The target is a bacterial superoxide dismutase: MLELPPLPYEQDALEPHISAKTLSFHYGKHHKGYVDKANSMIEGTDLEKLGLIELIRKAAADGSKKGLFNNAAQIWNHDFYWHSMAPKGGGEPKGALAKKIAEDFGSFDDFKKAFKDAGAGQFGSGYAWLVIGADGKLKVYGTANAETPIADTKDVPLMTTDVWEHTYYLDYQNRRPDYLDVFLDKLVNWEFAEANFEKAGRQTA

The starting antibody Fv, with VH and VL each numbered sequentially: VH: EVQLVQSGAEVKKPGSSVKVSCKASGYTFEEFPMHWVRQAPGQGLEWIGEIITWVDEPKYNQKFKDRATLTVDKSTSTAYMELSSLRSEDTAVYYCARPIGGGGGFALGVWGQGTLVTVSS VL: DIQMTQSPSSVSASVGDRVTITCKASQSIDDELAWYQQKPGKSPKLLIYKASNLASGVPSRFSDSGSGTDFTLTISSLQPEDFATYFCQQEYDLPLTFGGGTKVEIK

Predicted starting complex, target first:
């Protein structure tokens, strides 16, 4: 059975950028709701003994399990999102990831523009992702709704931002681009992204 | 299919109240705000307010602040708009509308069929 | 409140004509403008959002130009189904405000 992953910080730790009220509903209602619904779908079946990523991938491969995929993927996506932010985040990455961003995007500013464009341009709800592909290149793209790069093994996610309305609407209303600027400038956890990048490099070496 | 289905037409006397319902289907109700807009006969569109459905928190056009009440019933995916102290100039078609979502800002992509409220003595 | 001034109030036109409708905001709203089409007895239908984005299923004969305070909806070749009333809406701030409407009628 699946458990609600803990927040990596207090519910007010992202103030003033994301309100404690936003986090209390986003984590306590939306994220918890996905856990509860996924568990109701797997209870009493062989699926309840699977780990979350294995469950997501099995559901992705079976068109009859779209409901399970949506809820299970959202558990993982939200947990990854919480870890993609830090109370004193933002700024520029350091180390190997910073060099890789410059190589693959041209500059950090070009990367920020590409990431913001992916998030702002994501039609409807979903996520924007920084990933590294099997070809060893960094990529940025948006995904719709519950779609996620961990549904297969092609791309390795390094960090994400959630662009569902419940993520930013209380604090930013219609201004998703302002939320994305704040995410990049004040929230993104580059240490988490760097660790994911280094882990992906060890798996390919 | 995303749909917003509103309650039927109403005839009211001045000084009374009206409550219009808007039942949502085809999407997750608590993932989008709900807006309310009215249109007097032969006239333009006027925004009444919005309700942020997942926190049950309304915002009102100042013009309606003292007379309008926006609520939701999350268990039935239904939004409500109540207007009190009705006057003849409140005669209008009342719409609920949902934003298109995502990067579309305040653009209203899905509309209910409208509810005619007639206020006459 | 941001005032939206729409002109003309009506246009008489024939099928195949180019029709333009202007919308002026009382302050800069960047590109944050939506356009709606409304037929008699029907709900408004979103045509364009954020000034340059066509809503799903909207024909390419509809376009917008402008930014800041002055916006123009263009119907490049009017079709029989385009006879309707058109409204602009600013998306910039609450309260949402609409233009007064432009009725496009058969000549």
């Amino acid at each position: 059975m699946l458990e609600l992953p803990p927040l990596p910080y207090e519910q007010d730790a992202l103030e003033p950028h994301i309100s404690a009220k936003t986090l209390s509903f986003h984590y306590g209602k939306h994220h918890k709701g996905y856990v509860d619904k996924a568990n109701s779908m797997i209870e009493g079946t062989d699926l309840e003994k699977l780990g979350l990523i294995e469950l997501i991938r099995k559901a992705a491969a079976d068109g009859s399990k779209k409901g399970l995929f949506n809820n299970a993927a959202q558990i993982w996506n939200h947990d990854f999102y919480w870890h993609s932010m830090a109370p004193k985040g933002g700024g520029e990455p350091k180390g190997a990831l910073a060099k890789k961003i410059a190589e693959d995007f041209g500059s950090f500013d070009d990367f920020k523009k590409a990431f913001k464009d992916a998030g702002a341009g994501q039609f409807g709800s979903g996520y924007a992702w920084l990933v590294i592909g099997a070809d060893g290149k960094l990529k940025v793209y948006g995904t719709a709704n519950a779609e996620t790069p961990i549904a297969d093994t092609k791309d390795v996610p390094l960090m994400t931002t959630d662009v569902w309305e419940h993520t930013y609407y209380l604090d930013y209303q219609n201004r998703r681009p302002d939320y994305l600027d704040v995410f990049l400038d004040k929230l993104v956890n580059w240490e988490f992204a760097e660790a994911n990048f280094e882990k992906a490099g060890r798996q390919t070496a | 299919e995303v749909q917003l289905v509103q309650s039927g037409a109403e005839v009211k006397k001045p000084g009374s109240s009206v409550k219009v319902s808007c039942k949502a289907s085809g999407y997750t109700f608590e993932e989008f705000p709900m807006h309310w807009v009215r249109q007097a006969p032969g006239q333009g569109l006027e925004w009444i307010g919005e309700i942020i459905t997942w926190v049950d928190e309304p915002k009102y056009n100042q013009k309606f602040k003292d007379r309008a009440t926006l609520t939701v019933d999350k268990s039935t995916s239904t939004a409500y708009m109540e207007l009190s102290s009705l006057r003849s100039e409140d005669t209008a078609v009342y719409y609920c509308a949902r934003p298109i979502g995502g990067g579309g800002g305040f653009a209203l992509g899905v509309w209910g069929q409208g509810t005619l409220v007639t206020v006459s003595s | 409140d941001i005032q939206m001034t729409q002109s003309p109030s009506s246009v008489s036109a024939s099928v195949g004509d180019r029709v333009t409708i202007t919308c002026k905001a009382s302050q800069s709203i960047d590109d944050e403008l939506a356009w709606y089409q409304q037929k008699p007895g029907k709900s408004p239908k979103l045509l364009i959002y954020k000034a340059s984005n066509l809503a799903s299923g909207v024909p390419s004969r509809f376009s917008d130009s402008g930014s800041g305070t002055d916006f123009t909806l263009t119907i490049s070749s009017l079709q029989p189904e385009d006879f309707a009333t058109y409204f602009c809406q600013q998306e910039y701030d609450l309260p949402l405000t609409f233009g007064g409407g432009t009725k496009v009628e058969i000549k």

Nothing here is measured at the bench; every structure and outcome is a computed prediction.

## Candidate 1: VH 99 and 102, VL 32

With VH p.Pro99Leu, VH p.Gly102Ser and VL p.Glu32Leu, predicted binding improves, and this becomes the working design. VH Leu99 rests against target Tyr169, where proline had no lasting contact. VH position 102 gives up backbone hydrogen bonds to target Glu165 and Tyr168, while VH Gly101 gains one to the backbone of target Gly124.

VL Leu32 only grazes target Asn174, losing glutamate's hydrogen bond there and its salt bridge to target Arg175. The new contacts may outweigh these losses, but this candidate alone cannot assign credit.

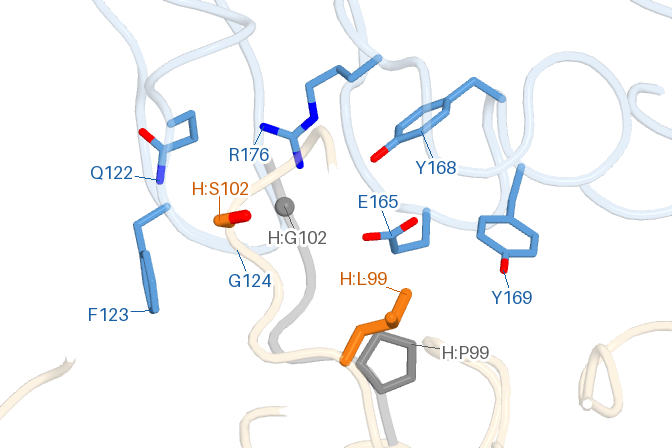
VH p.Gly102Ser and p.Pro99Leu, old side chains gray and new ones orange, with target Gly124, Glu165, Tyr168 and Tyr169 in blue. In every panel, a dashed line is a polar contact in that particular model; a bond that most other predictions lack is treated as absent in the text.

## Candidate 2: VH 106

Put simply, VH p.Phe106Leu is predicted to make the binder stick much as before. Leucine keeps the contact with target Asn174 but loses target Tyr169, perhaps offset by a new backbone hydrogen bond between VH Ser102 and target Gly124. The working design keeps phenylalanine.

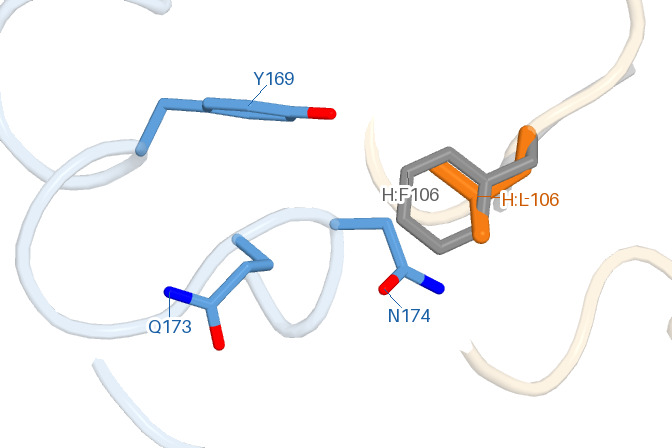
VH p.Phe106Leu with target Tyr169, Gln173 and Asn174.

## Candidate 3: VL 32

If VL p.Leu32Ser is introduced, the computed verdict is weaker binding. Leucine brushes target Asn174, whereas the smaller, polar serine makes no consistent contact. So light a touch hardly explains the drop, but leucine stays.

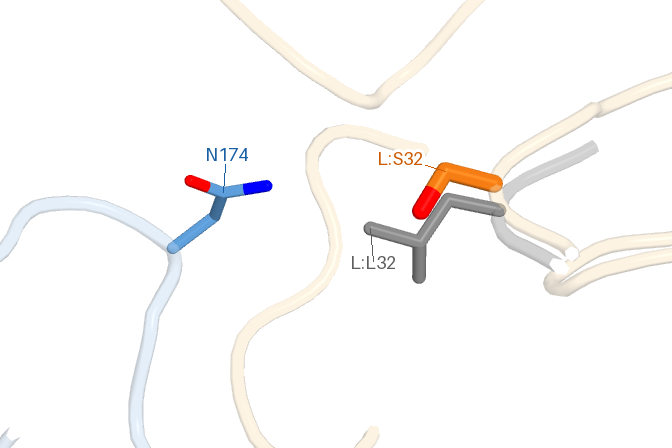
VL p.Leu32Ser with target Asn174.

## Candidate 4: VH 103

VH p.Gly103Asp is expected to lower affinity and is set aside. Glycine skims target Ala120, Tyr168, Asn174, Arg176 and Pro177; of these, aspartate reaches only Ala120 and Arg176. Adding a side chain may keep this loop, CDR-H3, from lying close to the surface.

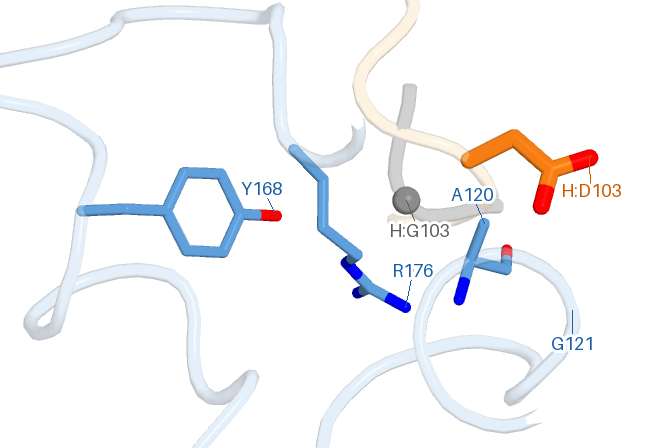
VH p.Gly103Asp with target Ala120, Tyr168 and Arg176.

## Candidate 5: VH 31 and 54, VL 92

As long as VH p.Glu31Asn, VH p.Trp54His and VL p.Tyr92Thr are included, the binder is predicted to fall far below the working design. Beforehand, VH Glu31 lies against target Trp164, VH Trp54 covers target His166 and Tyr169, and VL Tyr92 grazes target Asn174. Afterward, the antibody cannot be placed reliably. Losing tryptophan's broad ring is a plausible cause, though it is not isolated. All three changes are dropped.

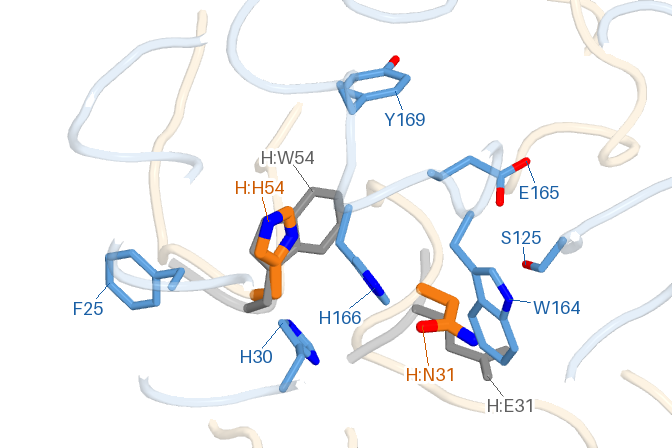
VH p.Trp54His and p.Glu31Asn with target Trp164, His166 and Tyr169.

## Candidate 6: VH 103

Under VH p.Gly103Gln, modelled binding is impaired. Glutamine replaces glycine's light touches with packing against target Ala120 and Gly121, plus a hydrogen bond to the latter's backbone. Hydrogen bonds also appear from VH Glu31 to target Tyr34 and from VH Gly104 to target Asn174. These gains do not explain the result, which may reflect lost loop flexibility. Glycine stays.

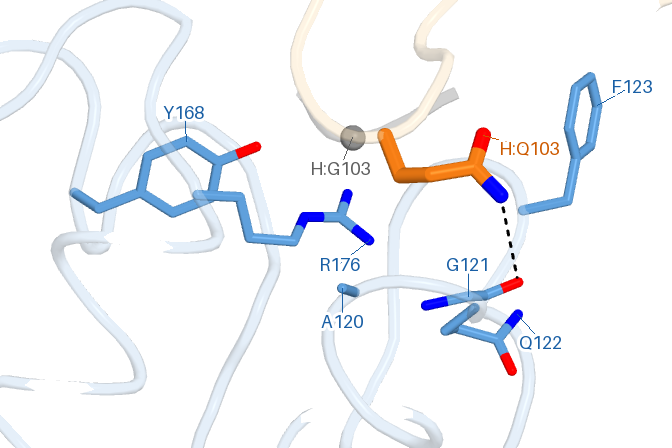
VH p.Gly103Gln with target Ala120, Gly121 and Arg176.

## Candidate 7: VH 103, VL 92

Together, VH p.Gly103Tyr and VL p.Tyr92Asn make the binder stick less tightly in the prediction, so neither is kept. VH Tyr103 loses glycine's contacts without finding a steady partner, and the backbone bond between VH Gly101 and target Gly124 disappears. VL position 92 shifts its faint contact from target Asn174 to Arg175, and VH Lys59 meets target Gln173. A disturbed CDR-H3 would fit, but either change could be responsible.

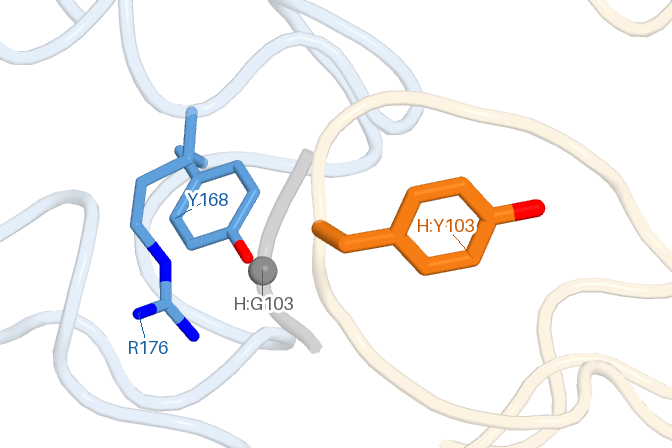
VH p.Gly103Tyr with target Tyr168 and Arg176.

## Candidate 8: VH 31

If VH p.Glu31Tyr is introduced, the predicted verdict for binding is essentially no change. Tyrosine lies against target Trp164, as glutamate does, and adds a hydrogen bond to target Tyr34. An extra hydrogen bond can be worth little when it merely replaces one to water. Glutamate remains.

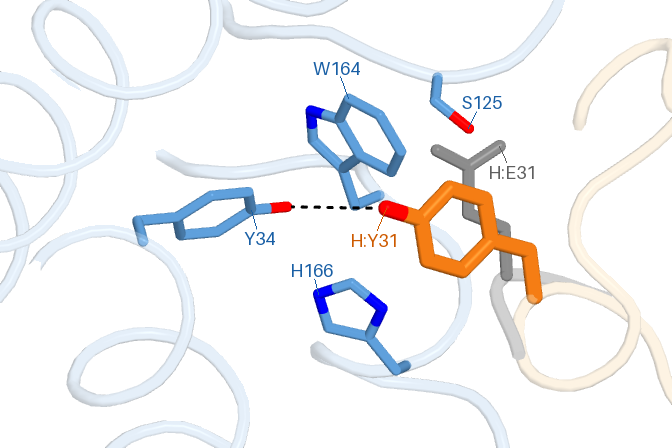
VH p.Glu31Tyr with target Tyr34 and Trp164.

## Candidate 9: VH 99

VH p.Leu99Pro, which restores the starting residue, is expected to lower affinity. The packing against target Tyr169 vanishes, although the backbone of VL Tyr92 regains a hydrogen bond to target Arg175. This reversal isolates one change from the first candidate and supports keeping leucine, probably for its nonpolar contact with the target's ring.

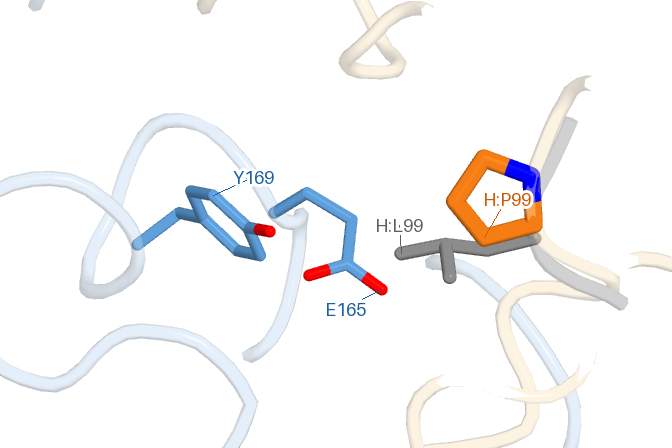
VH p.Leu99Pro with target Glu165 and Tyr169.

## Candidate 10: VH 50

With VH p.Glu50Trp included, the binder is predicted to underperform the working design by a wide margin. Glutamate both nestles against target Tyr169 and hydrogen-bonds to it; with tryptophan, no dependable binding arrangement emerges. The bulky ring cannot accept a hydrogen bond as a carboxylate does and may crowd the site. Glutamate is retained.

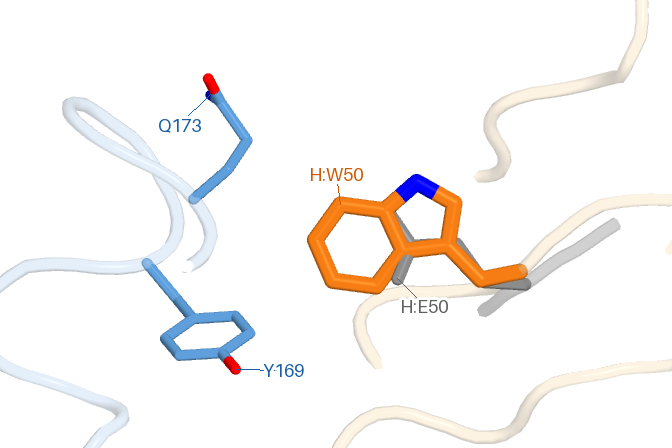
VH p.Glu50Trp with target Tyr169 and Gln173.

## Candidate 11: VH 35, VL 92

Under VH p.His35Phe and VL p.Tyr92Lys, computed binding is improved, and both join the working design. Before and after, VH position 35 only grazes target Tyr169, and VL position 92 only grazes target Asn174. Phenylalanine might give the target's tyrosine a more hydrophobic setting, but the contacts neither explain the gain nor show which change supplies it.

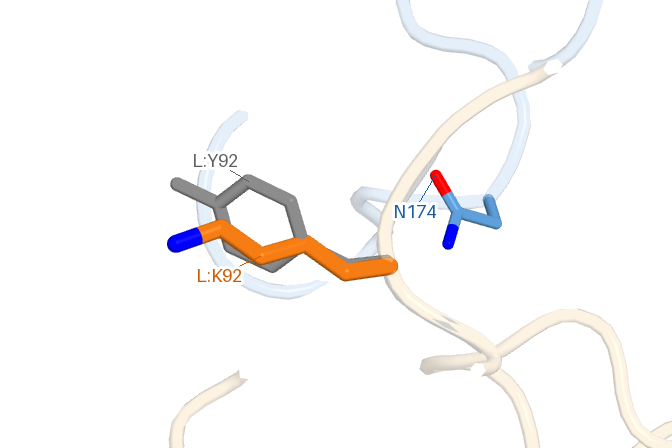
VL p.Tyr92Lys with target Asn174.

## Candidate 12: VH 103

In plain terms, VH p.Gly103Glu is predicted to make the binder stick far less tightly. Glycine now skims target Glu165, Tyr168, Asn174, Arg176 and Pro177, while glutamate manages only faint contact with target Ala120 and Gly121. Since neutral glutamine also fares worse than glycine, size or backbone freedom seems a likelier explanation than charge alone. The change is discarded.

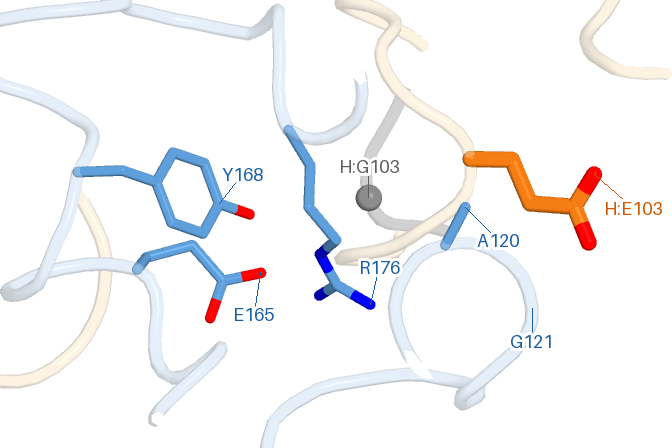
VH p.Gly103Glu with target Ala120, Gly121, Glu165 and Arg176.

## Candidate 13: VH 104

If VH p.Gly104Asp is introduced, the modelled verdict is stronger binding, and the change enters the working design. Glycine only brushes target Asn174 and Pro177, whereas aspartate settles against that proline. On either side, backbone hydrogen bonds form from VH Gly103 to target Arg176 and from VH Gly105 to target Asn174. Aspartate may steady the loop in a shape that matches the target's backbone.

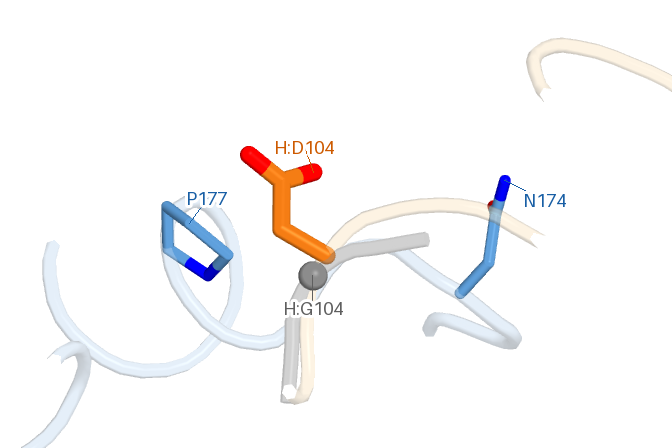
VH p.Gly104Asp with target Asn174 and Pro177.

## Candidate 14: VH 101 and 103

The pair VH p.Gly101Leu and p.Gly103Glu is expected to lower affinity sharply and is not kept. VH Leu101 leans on target Phe123 and VH Glu103 grazes target Asn174, but the glycines' backbone bonds to target Gly124 and Arg176 are gone. The antibody shifts, VH Ile100 leaves target Phe123, and VH Gly105 loses its bond to target Asn174. Glutamate is already costly alone, so leucine's share is unclear.

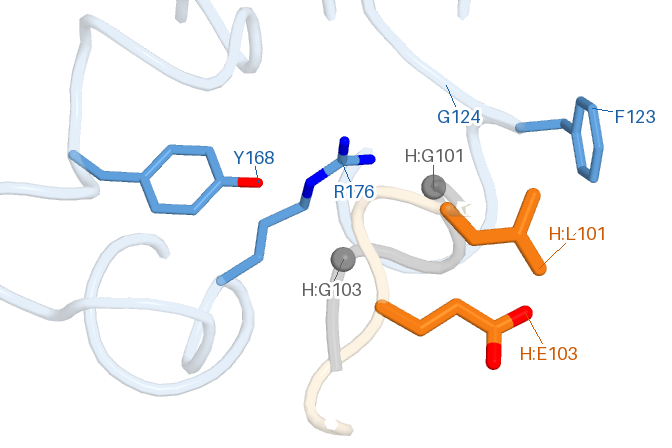
VH p.Gly103Glu and p.Gly101Leu with target Phe123, Gly124 and Arg176.

## Candidate 15: VH 50, 103 and 104

As long as it carries VH p.Glu50Asp, p.Gly103Asp and p.Asp104Gly, the binder is predicted to trail far behind the working design. The shorter VH Asp50 scarcely reaches target Tyr169 and loses the hydrogen bond. VH Asp103 trades a backbone bond to target Arg176 for packing against it and target Ala120. VH Gly104 gives up packing against target Pro177 and hydrogen-bonds to target Asn174. Each loss could contribute, and none of the changes is kept.

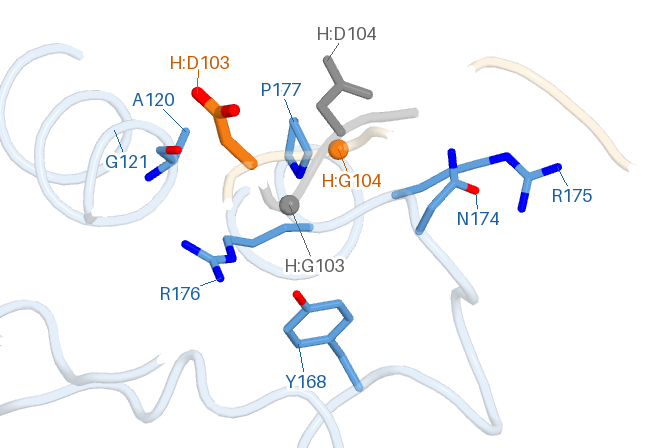
VH p.Gly103Asp and p.Asp104Gly with target Ala120, Asn174, Arg176 and Pro177.

## Candidate 16: VH 33 and 106

With VH p.Pro33Leu and p.Phe106Arg, predicted binding is impaired, so both are dropped. VH Leu33 keeps proline's contact with target Tyr169 and adds target Glu165. VH Arg106 lies against target Asn174, as phenylalanine does, and hydrogen-bonds to it and target Tyr169.

Elsewhere, VH Glu31 gains target Tyr34, and VH Phe32 switches from target Glu165 to Trp164. However, VH Glu50 no longer packs against target Tyr169, and VH Gly103 loses its backbone bond to target Arg176. The new contacts may displace more valuable ones.

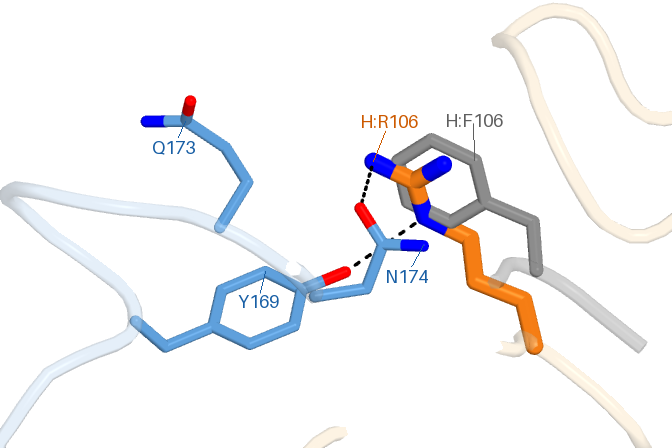
VH p.Phe106Arg with target Tyr169, Gln173 and Asn174.

## Candidate 17: VH 28

Put simply, VH p.Thr28Ile leaves the predicted grip about the same. Isoleucine reaches target Trp164, where threonine has no stable contact, suggesting that extra packing here adds little. The working design keeps threonine.

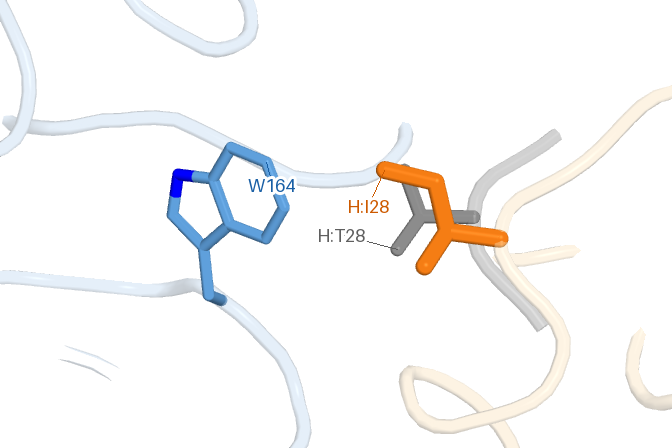
VH p.Thr28Ile with target Trp164.

## What the predictions favor

The best design is candidate 13, predicted to bind far better than the start. It carries VH p.His35Phe, p.Pro99Leu, p.Gly102Ser and p.Gly104Asp, with VL p.Glu32Leu and p.Tyr92Lys.

Its sequence: VH: EVQLVQSGAEVKKPGSSVKVSCKASGYTFEEFPMFWVRQAPGQGLEWIGEIITWVDEPKYNQKFKDRATLTVDKSTSTAYMELSSLRSEDTAVYYCARLIGSGDGFALGVWGQGTLVTVSS VL: DIQMTQSPSSVSASVGDRVTITCKASQSIDDLLAWYQQKPGKSPKLLIYKASNLASGVPSRFSDSGSGTDFTLTISSLQPEDFATYFCQQEKDLPLTFGGGTKVEIK

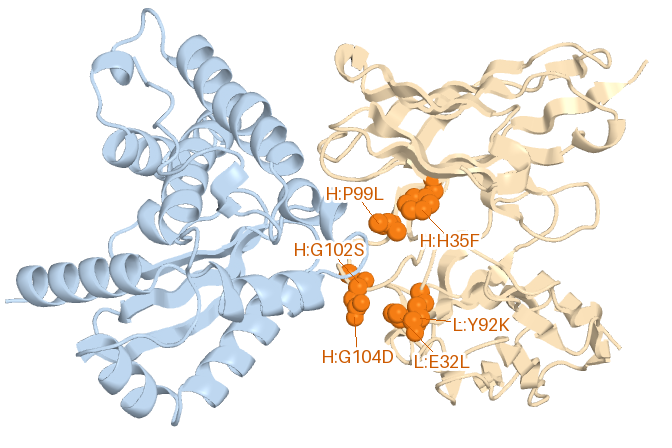
The final complex, with the target pale blue, the binder pale orange and side chains that differ from the start as orange spheres.

The predictions favor a binder that surrounds target Tyr169. That means glutamate at VH 50, long enough to hydrogen-bond, and leucine at VH 99, alongside nonpolar VH Pro33, Ile52 and Trp54. Nearby, VH Val55 covers target Phe25 and Leu170, and VH Glu57 pairs with target Lys21, though neither position is varied here.

They also favor a CDR-H3 that meets the target backbone to backbone, with VH Gly101, Gly103 and Gly105 bonding to target Gly124, Arg176 and Asn174, respectively. VH Ile100 and Asp104 add packing against target Phe123 and Pro177, while the backbones of VL Glu91 and Lys92 hold target Asn174. Hydrophobic phenylalanine or leucine serves at VH 106, and leucine is preferred over serine at VL 32.

Extra contacts near target Trp164 bring little predicted benefit. Above all, the predictions favor avoiding bulk at VH 50, keeping side chains off VH 103, and passing up new contacts that cost the loop its backbone hydrogen bonds.